The problem at this site is how to hold an exposed β-strand, where backbone hydrogen bonds are available but the surrounding surface mixes aromatic rings and prolines with charged groups. The target is a Nudix hydrolase domain-containing protein from Actinomycetota, and the binder is a 92-residue minibinder. All structures and binding outcomes here come from computation, and none has been measured.

Target sequence: MTLPRISVSVKAAILHDDQVLLLSYDDHSGFHYNLPGGKAQEGENLRAAVHRKVAQETGLAVAADRLLLVTEYVPAAWNNEFGTVHKTQFTFLARPLGNTTTPRFQDPPDPIQVGFEWTPVDRLTEVYLLPRIGEPLVAALHGRLRDPFIDRW

Starting binder: GRIDVRLPDATIRVVAFRDRSGRAMVQVDINVYEKGPGDLAILRRRFAFLLPVRDAARLRRILEHMRERFAGDPKMREVWQRAIEALDEALS

Predicted structure:
């Protein structure tokens, strides 16, 4: 039995040498990018969730820093275009802690993830991010985002 | 197999291997550098892809899309073209 609830997730904009780490996916929605991250667990604070999910998805140790933006998806408002689950996603700035910035693929690999790339901040709007947060993300990274609440997907 | 390609401002590596469960996999790694102060090479872009060898045609299509993404950048277009050729060679 499942009860209706809002899915809470965290994402990390991992910043290194003016570049952000993106993961690439190729599934039924086509080729696209997303930030590393995932669902928070009950009893876990969101910055801890960033550390855990980044380690799981990339093998990198990161420190979660300031909140950059929050994204909301309300399925009915989008006629379920991006699925039937109400989602709230907190995107944090993060910085590598370890001696390497080379991500590792999961073992076993995530079947829908096909790759990763380090992308310069000023090129983030050149890629197809889902959710479509490229412009507000660049603004937030430059300290220029006036309203961090992004109620689109 | 393993194919290493060195270009003036980039390296490309394609490796076919078996993972821990015995599944045939292919990984493509691309590093792109720019000249910095004093002719120092600065790593500016890094890409990696990992798919099963049975999905090689799909991987090839992804590399073709990347080539199109960089169509206005002759250096990067060459990098992606050479990555496609290296993939074909490694799996031939």
């Amino acid at each position: 039995m499942t009860l209706p609830r809002i899915s809470v997730s965290v994402k990390a904009a991992i910043l290194h040498d003016d570049q952000v780490l993106l993961l690439s996916y190729d599934d039924h929605s086509g080729f696209h990018y997303n930030l590393p991250g995932g669902k928070a667990q009950e009893g876990e604070n969101l910055r801890a969730a960033v550390h855990r999910k980044v380690a799981q998805e990339t093998g990198l140790a990161v420190a979660a820093d300031r909140l950059l933006l929050v994204t909301e998806y309300v399925p009915a408002a989008w006629n379920n275009e991006f699925g039937t689950v109400h989602k709230t996603q907190f995107t944090f700035l993060a910085r590598p802690l370890g001696n390497t910035t080379t991500p590792r693929f999961q073992d076993p690999p995530d079947p829908i993830q096909v790759g990763f790339e380090w992308t310069p901040v000023d090129r983030l709007t050149e890629v197809y991010l889902l959710p479509r947060i490229g412009e507000p993300l660049v603004a937030a990274l430059h300290g220029r985002l006036r309203d961090p609440f992004i109620d689109r997907w | 197999g393993r194919i290493d390609v060195r270009l003036p401002d980039a390296t490309i590596r394609v490796v076919a291997f078996r993972d821990r469960s015995g599944r045939a996999m292919v990984q493509v790694d691309i590093n792109v550098y720019e000249k910095g102060p004093g002719d120092l090479a600065i790593l500016r872009r890094r890409f990696a892809f990992l798919l099963p060898v049975r999905d090689a045609a799909r991987l090839r299509r992804i590399l073709e899309h990347m080539r199109e993404r960089f169509a206005g950048d002759p250096k990067m277009r060459e990098v992606w073209q050479r990555a496609i050729e290296a993939l074909d060679e490694a799996l031939s």

The binder's fourth strand pairs with the target's backbone at Val114, Phe116 and Trp118, while its first helix lies over target Phe31 and Tyr33. Each mutant is compared with the template, meaning the best design so far.

After R45L and L50I, both on the fourth strand, predicted affinity is far lower. Leu45 trades a salt bridge to target Glu117 for simple contact. The pose shifts, and Ile50 hydrogen-bonds to the backbone of target Pro103 instead of Val114. The strand pairing seems disturbed, though neither substitution can be blamed alone.

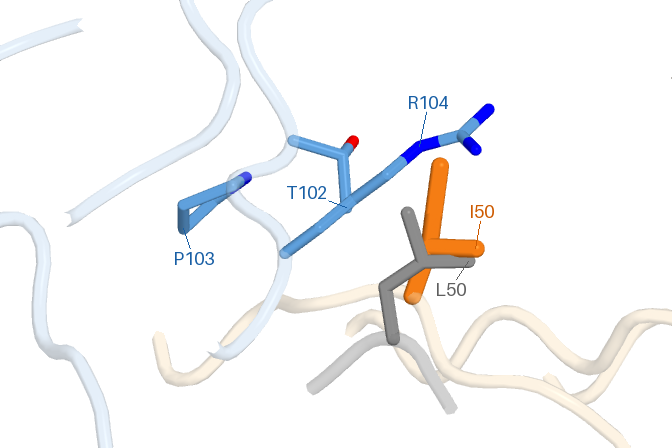
L50I near target Thr102, Pro103 and Arg104, with the old binder laid onto the new pose (old side chain gray, new orange, target blue). Dashes in these pictures mark polar contacts in a single prediction; the description keeps to bonds found in a majority of the models.

All told, the R58M mutant is predicted to bind much more weakly. In the binder's helix, Arg58 forms a salt bridge with target Asp26 and a hydrogen bond to its backbone. Methionine has similar reach but can supply neither, and the mutant cannot be placed reliably.

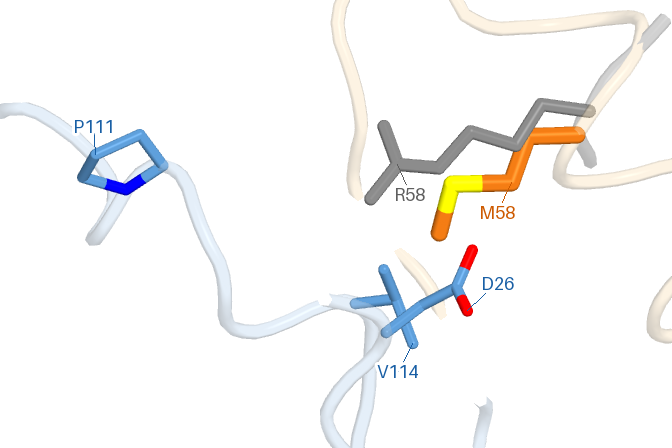
R58M overlaid on the template's pose, with target Asp26, Pro111 and Val114.

The binder with L51F is a far weaker predicted hit than the template. Leu51, on the fourth strand, rests against target Val114. No dependable complex emerges with phenylalanine, whose rigid ring may fit poorly there.

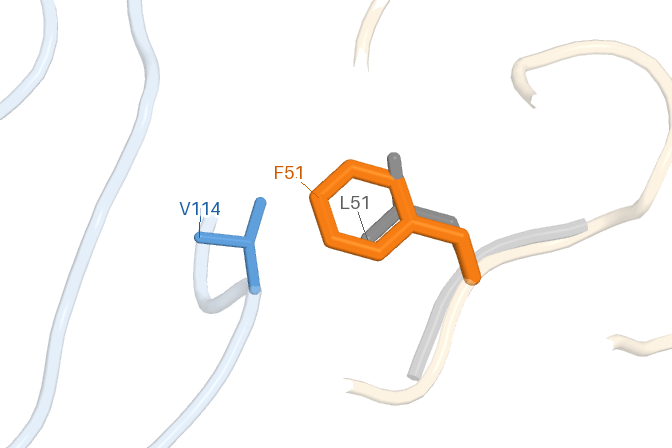
L51F overlaid on the template's pose, beside target Val114.

The R58V mutant is one to drop, with much worse computed binding. Valine is short and nonpolar, and the pose is again uncertain. Since two differently shaped neutral residues fare alike, the likely cause is losing arginine's polar hold on target Asp26.

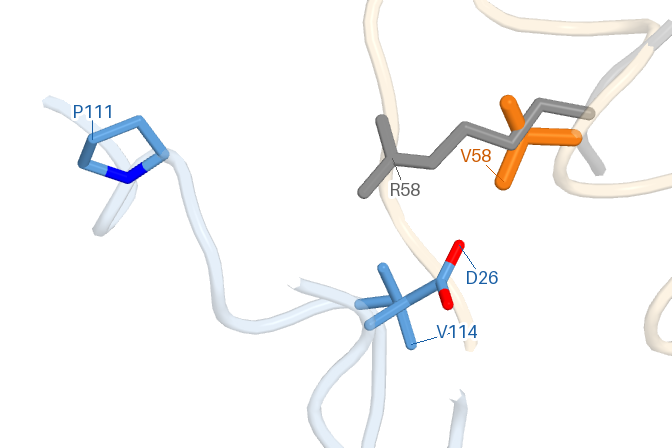
R58V overlaid on the template's pose, with target Asp26, Pro111 and Val114.

If we introduce F49L, we see far looser predicted binding. Strand residue Phe49 only grazes target Ser24, Phe105, Val114 and Gly115, yet leucine leaves no trustworthy pose. Such light contacts do not explain the loss, though the ring may support the binder's own fold.

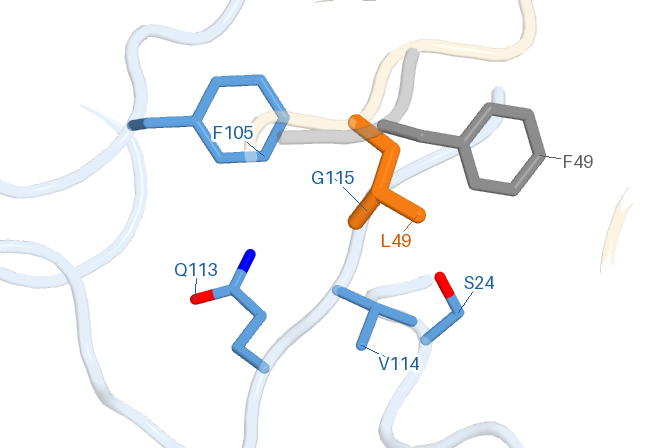
F49L overlaid on the template's pose, with target Ser24, Phe105, Val114 and Gly115.

With L50S, modelled binding improves. Serine gives up leucine's contact with target Pro109 but keeps the contact with Phe105 and the backbone bond to Val114. Binder Phe49 settles against target Phe31, while binder Leu43 loses its bond to target Gln19. A smaller side chain may let the strand seat more comfortably. This mutant becomes the template.

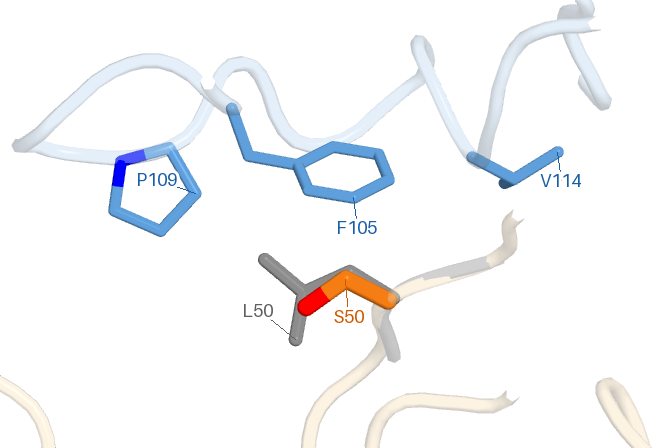
L50S with target Phe105, Pro109 and Val114.

After L51N and R69A, predicted affinity is much lower. Asn51 leaves target Val114 and merely brushes Phe105. In the helix, Ala69 cannot replace arginine's hydrogen bond to target Tyr33 or its salt bridge to Glu117. Binder Arg46, Ala48 and Phe49 also lose contacts, and either substitution could be responsible.

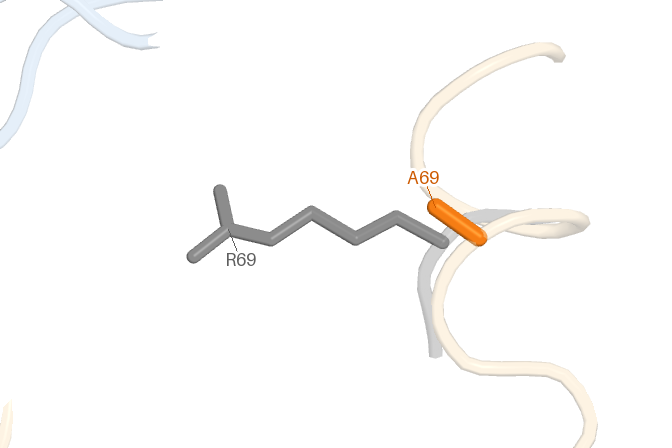
R69A, with the old binder laid onto the new pose and no target residue near enough to draw.

All told, the mutant with R45Y and M66Q is expected to bind more strongly. In this template, binder Arg45 sits near the like charge of target Arg123, and tyrosine removes that pairing while lying against Pro120. In the helix, Gln66 exchanges methionine's contact with target Phe31 for a hydrogen bond to Tyr33. Binder Leu43 regains its bond to target Gln19. Either substitution could help, and both enter the template.

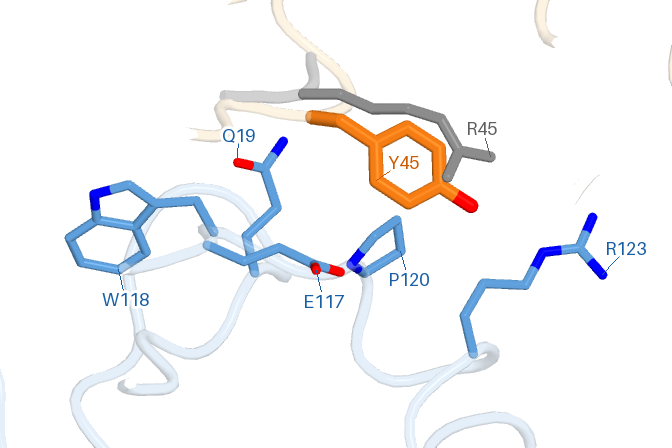
R45Y with target Gln19, Glu117, Pro120 and Arg123.

The binder with R23Q is a comparable hit by prediction. Arg23, on the third strand, only skims target Pro109, and glutamine makes no lasting contact, so little seems to be at stake. The template keeps arginine.

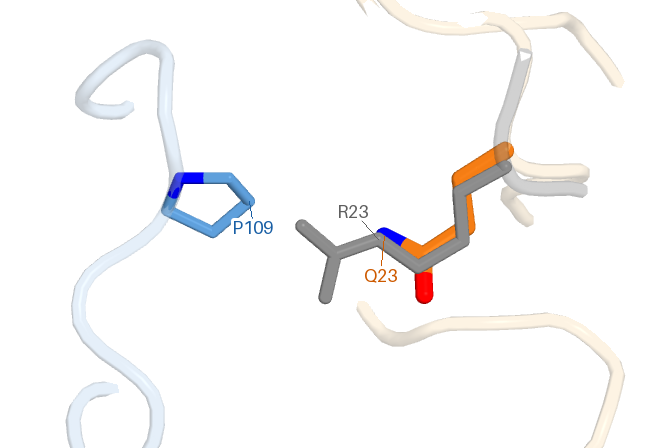
R23Q beside target Pro109.

The mutant with F49I and Q66T is one to drop, as its modelled binding is far worse. It removes the binder ring that lies against target Phe31 and Val114, and shortens the side chain that reaches target Tyr33. No reliable pose results. The outcome agrees with F49L, but the two substitutions cannot be separated.

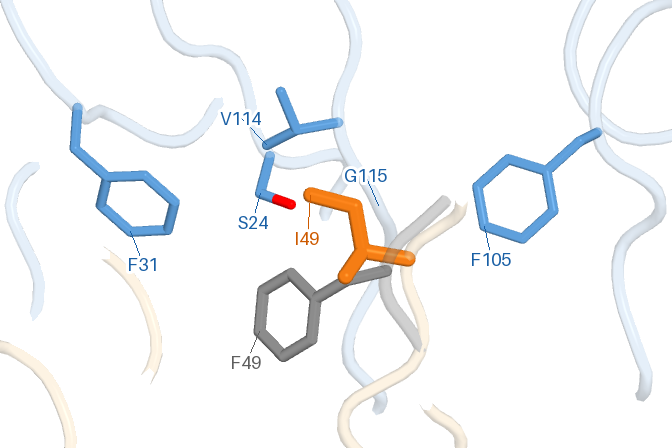
F49I overlaid on the template's pose, with target Ser24, Phe31, Phe105 and Val114.

If we introduce A48M, we see tighter predicted binding. On the pairing strand, alanine touches target Phe105 and Phe116. Methionine keeps the backbone bond to Phe116 and extends across Thr102, Pro103 and Phe105. Covering this loop with a flexible, nonpolar chain plausibly outweighs binder Phe49's lost contacts with target Phe31 and Val114. Met48 joins the template.

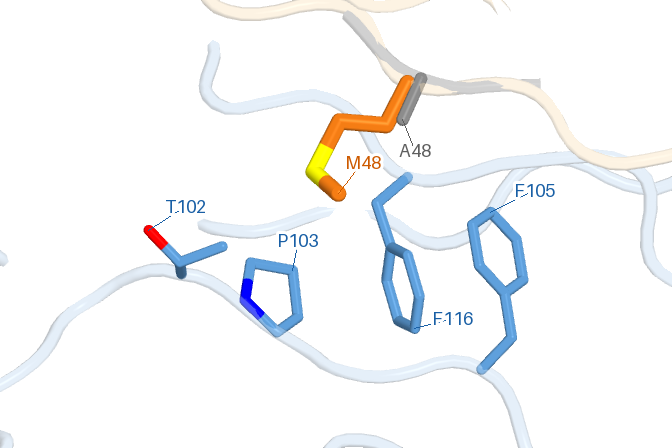
A48M with target Thr102, Pro103, Phe105 and Phe116.

With L43F and R69F, computed binding worsens sharply, and the binder's placement is uncertain. Strand residue Leu43 bonds to target Gln19 through backbone, which phenylalanine could in principle preserve. Phe69, however, cannot make arginine's polar links to target Tyr33 and Glu117. That makes position 69 the likelier culprit, although it is not tested alone.

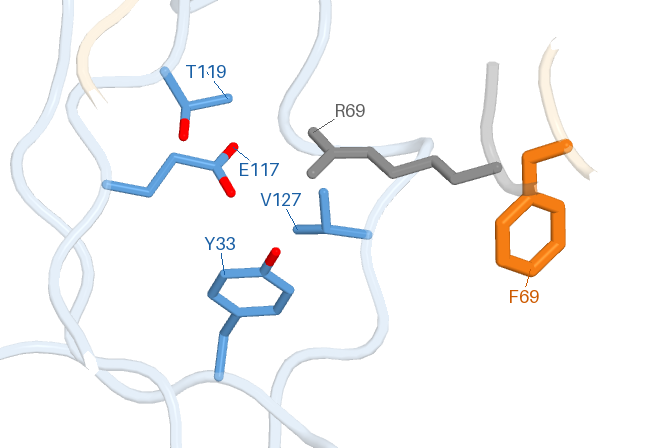
R69F overlaid on the template's pose, with target Tyr33, Glu117, Thr119 and Val127.

After R23K, predicted affinity is about the same. In the current template, binder Arg23 forms a salt bridge with target Asp107 and touches Pro109. Lysine sustains neither, while binder Arg46 gains contact with target Thr102. Together with R23Q, this suggests that position 23 contributes little. The template is unchanged.

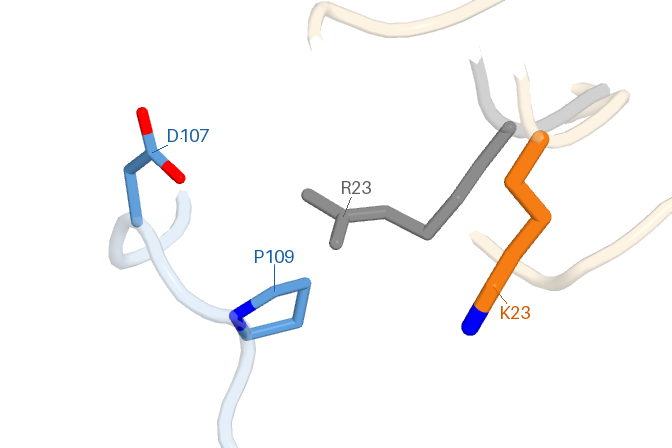
R23K with target Asp107 and Pro109.

All told, the Y45F mutant is predicted to bind more weakly. Binder Tyr45 lies against target Thr119 and Pro120, whereas phenylalanine contacts Glu117 instead. No hydrogen bond from the hydroxyl is evident, but it may help orient the ring or suit these polar surroundings.

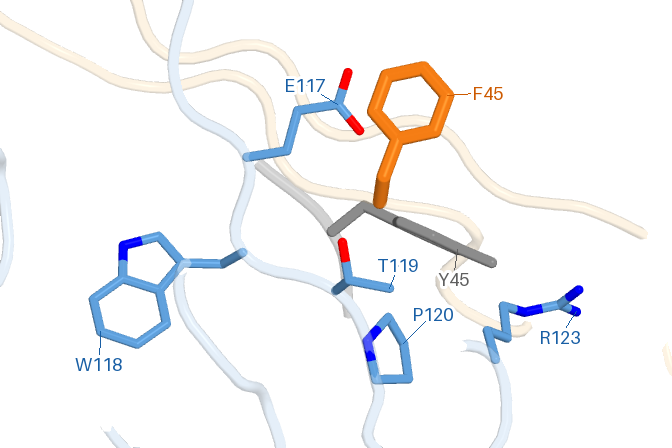
Y45F with target Glu117, Thr119, Pro120 and Arg123.

The binder with F47L is a much weaker predicted hit. Both side chains touch target Glu117 from the pairing strand, so the local contact does not explain it. Elsewhere, binder Met48 loses target Phe105, and binder Arg23 loses Asp107 and Pro109, hinting that the ring braces the wider interface.

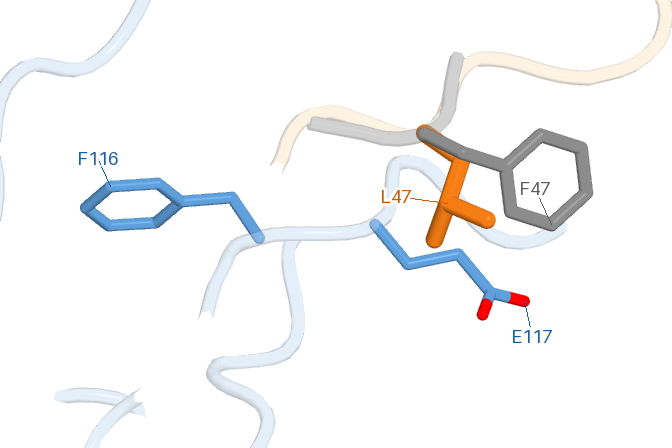
F47L with target Phe116 and Glu117.

The mutant with R20Y and L51R is one to drop, with far worse expected binding. In a binder loop, Tyr20 reduces a salt bridge with target Asp107 to simple contact. Arg51 stays against target Val114 and adds a hydrogen bond to the backbone of Pro111. Binder Phe49 and Arg58 gain contacts, but Arg23 and Met48 suffer the same losses as with F47L. The gains apparently do not compensate, and neither substitution is isolated.

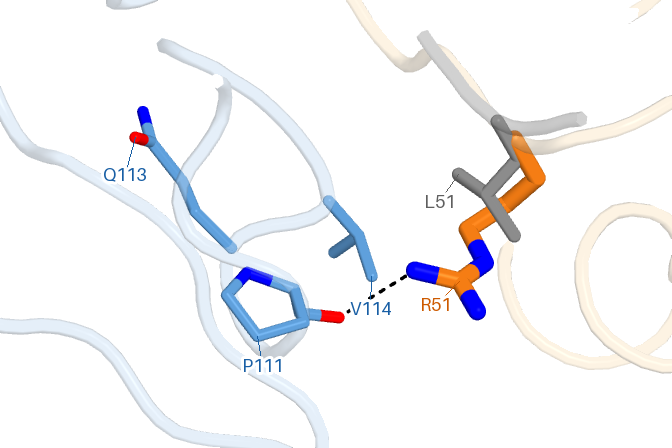
L51R with target Pro111, Gln113 and Val114.

The best design carries R45Y, A48M, L50S and M66Q. Its modelled interface is confident, and it is predicted to bind far better than the starting binder.

Final binder: GRIDVRLPDATIRVVAFRDRSGRAMVQVDINVYEKGPGDLAILRYRFMFSLPVRDAARLRRILEHQRERFAGDPKMREVWQRAIEALDEALS

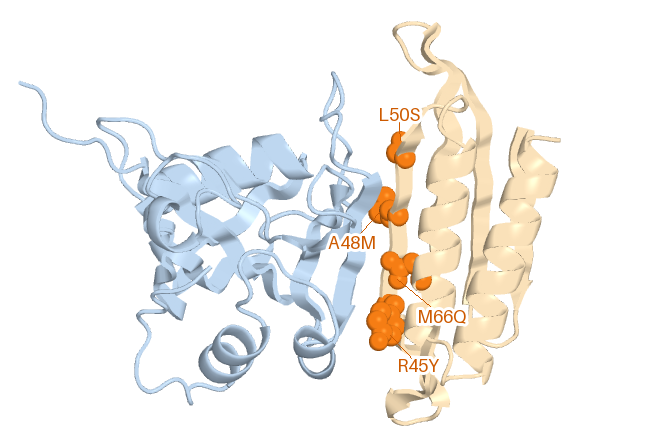
The final complex, with the target pale blue, the binder pale orange and the substituted side chains as orange spheres.

The predictions favor a binder whose strand stays paired with target Val114, Phe116 and Trp118 through binder positions 50, 48 and 46. Along that strand, they favor methionine at 48 to cover the target's Thr102–Phe105 loop, a small serine at 50, and tyrosine over phenylalanine at 45, beside target Pro120. Phenylalanine is preferred to leucine at 47 and 49, even where its contacts look modest. Leucine remains the best residue tried at 51, against target Val114.

Around the strand, the predictions favor polar partners: binder Arg69 for target Tyr33 and Glu117, Gln66 for Tyr33, and Arg20 for Asp107, although each is tested only alongside another substitution. Arg58 is worth keeping on the evidence of the starting binder, even though its bridge to target Asp26 is not among the final contacts. Position 23 tolerates glutamine or lysine. The changes to avoid are nonpolar replacements for the helix arginines at 58 and 69, loss of the rings at 47 and 49, a phenyl ring at 51 and, more tentatively, positive charge close to target Arg123.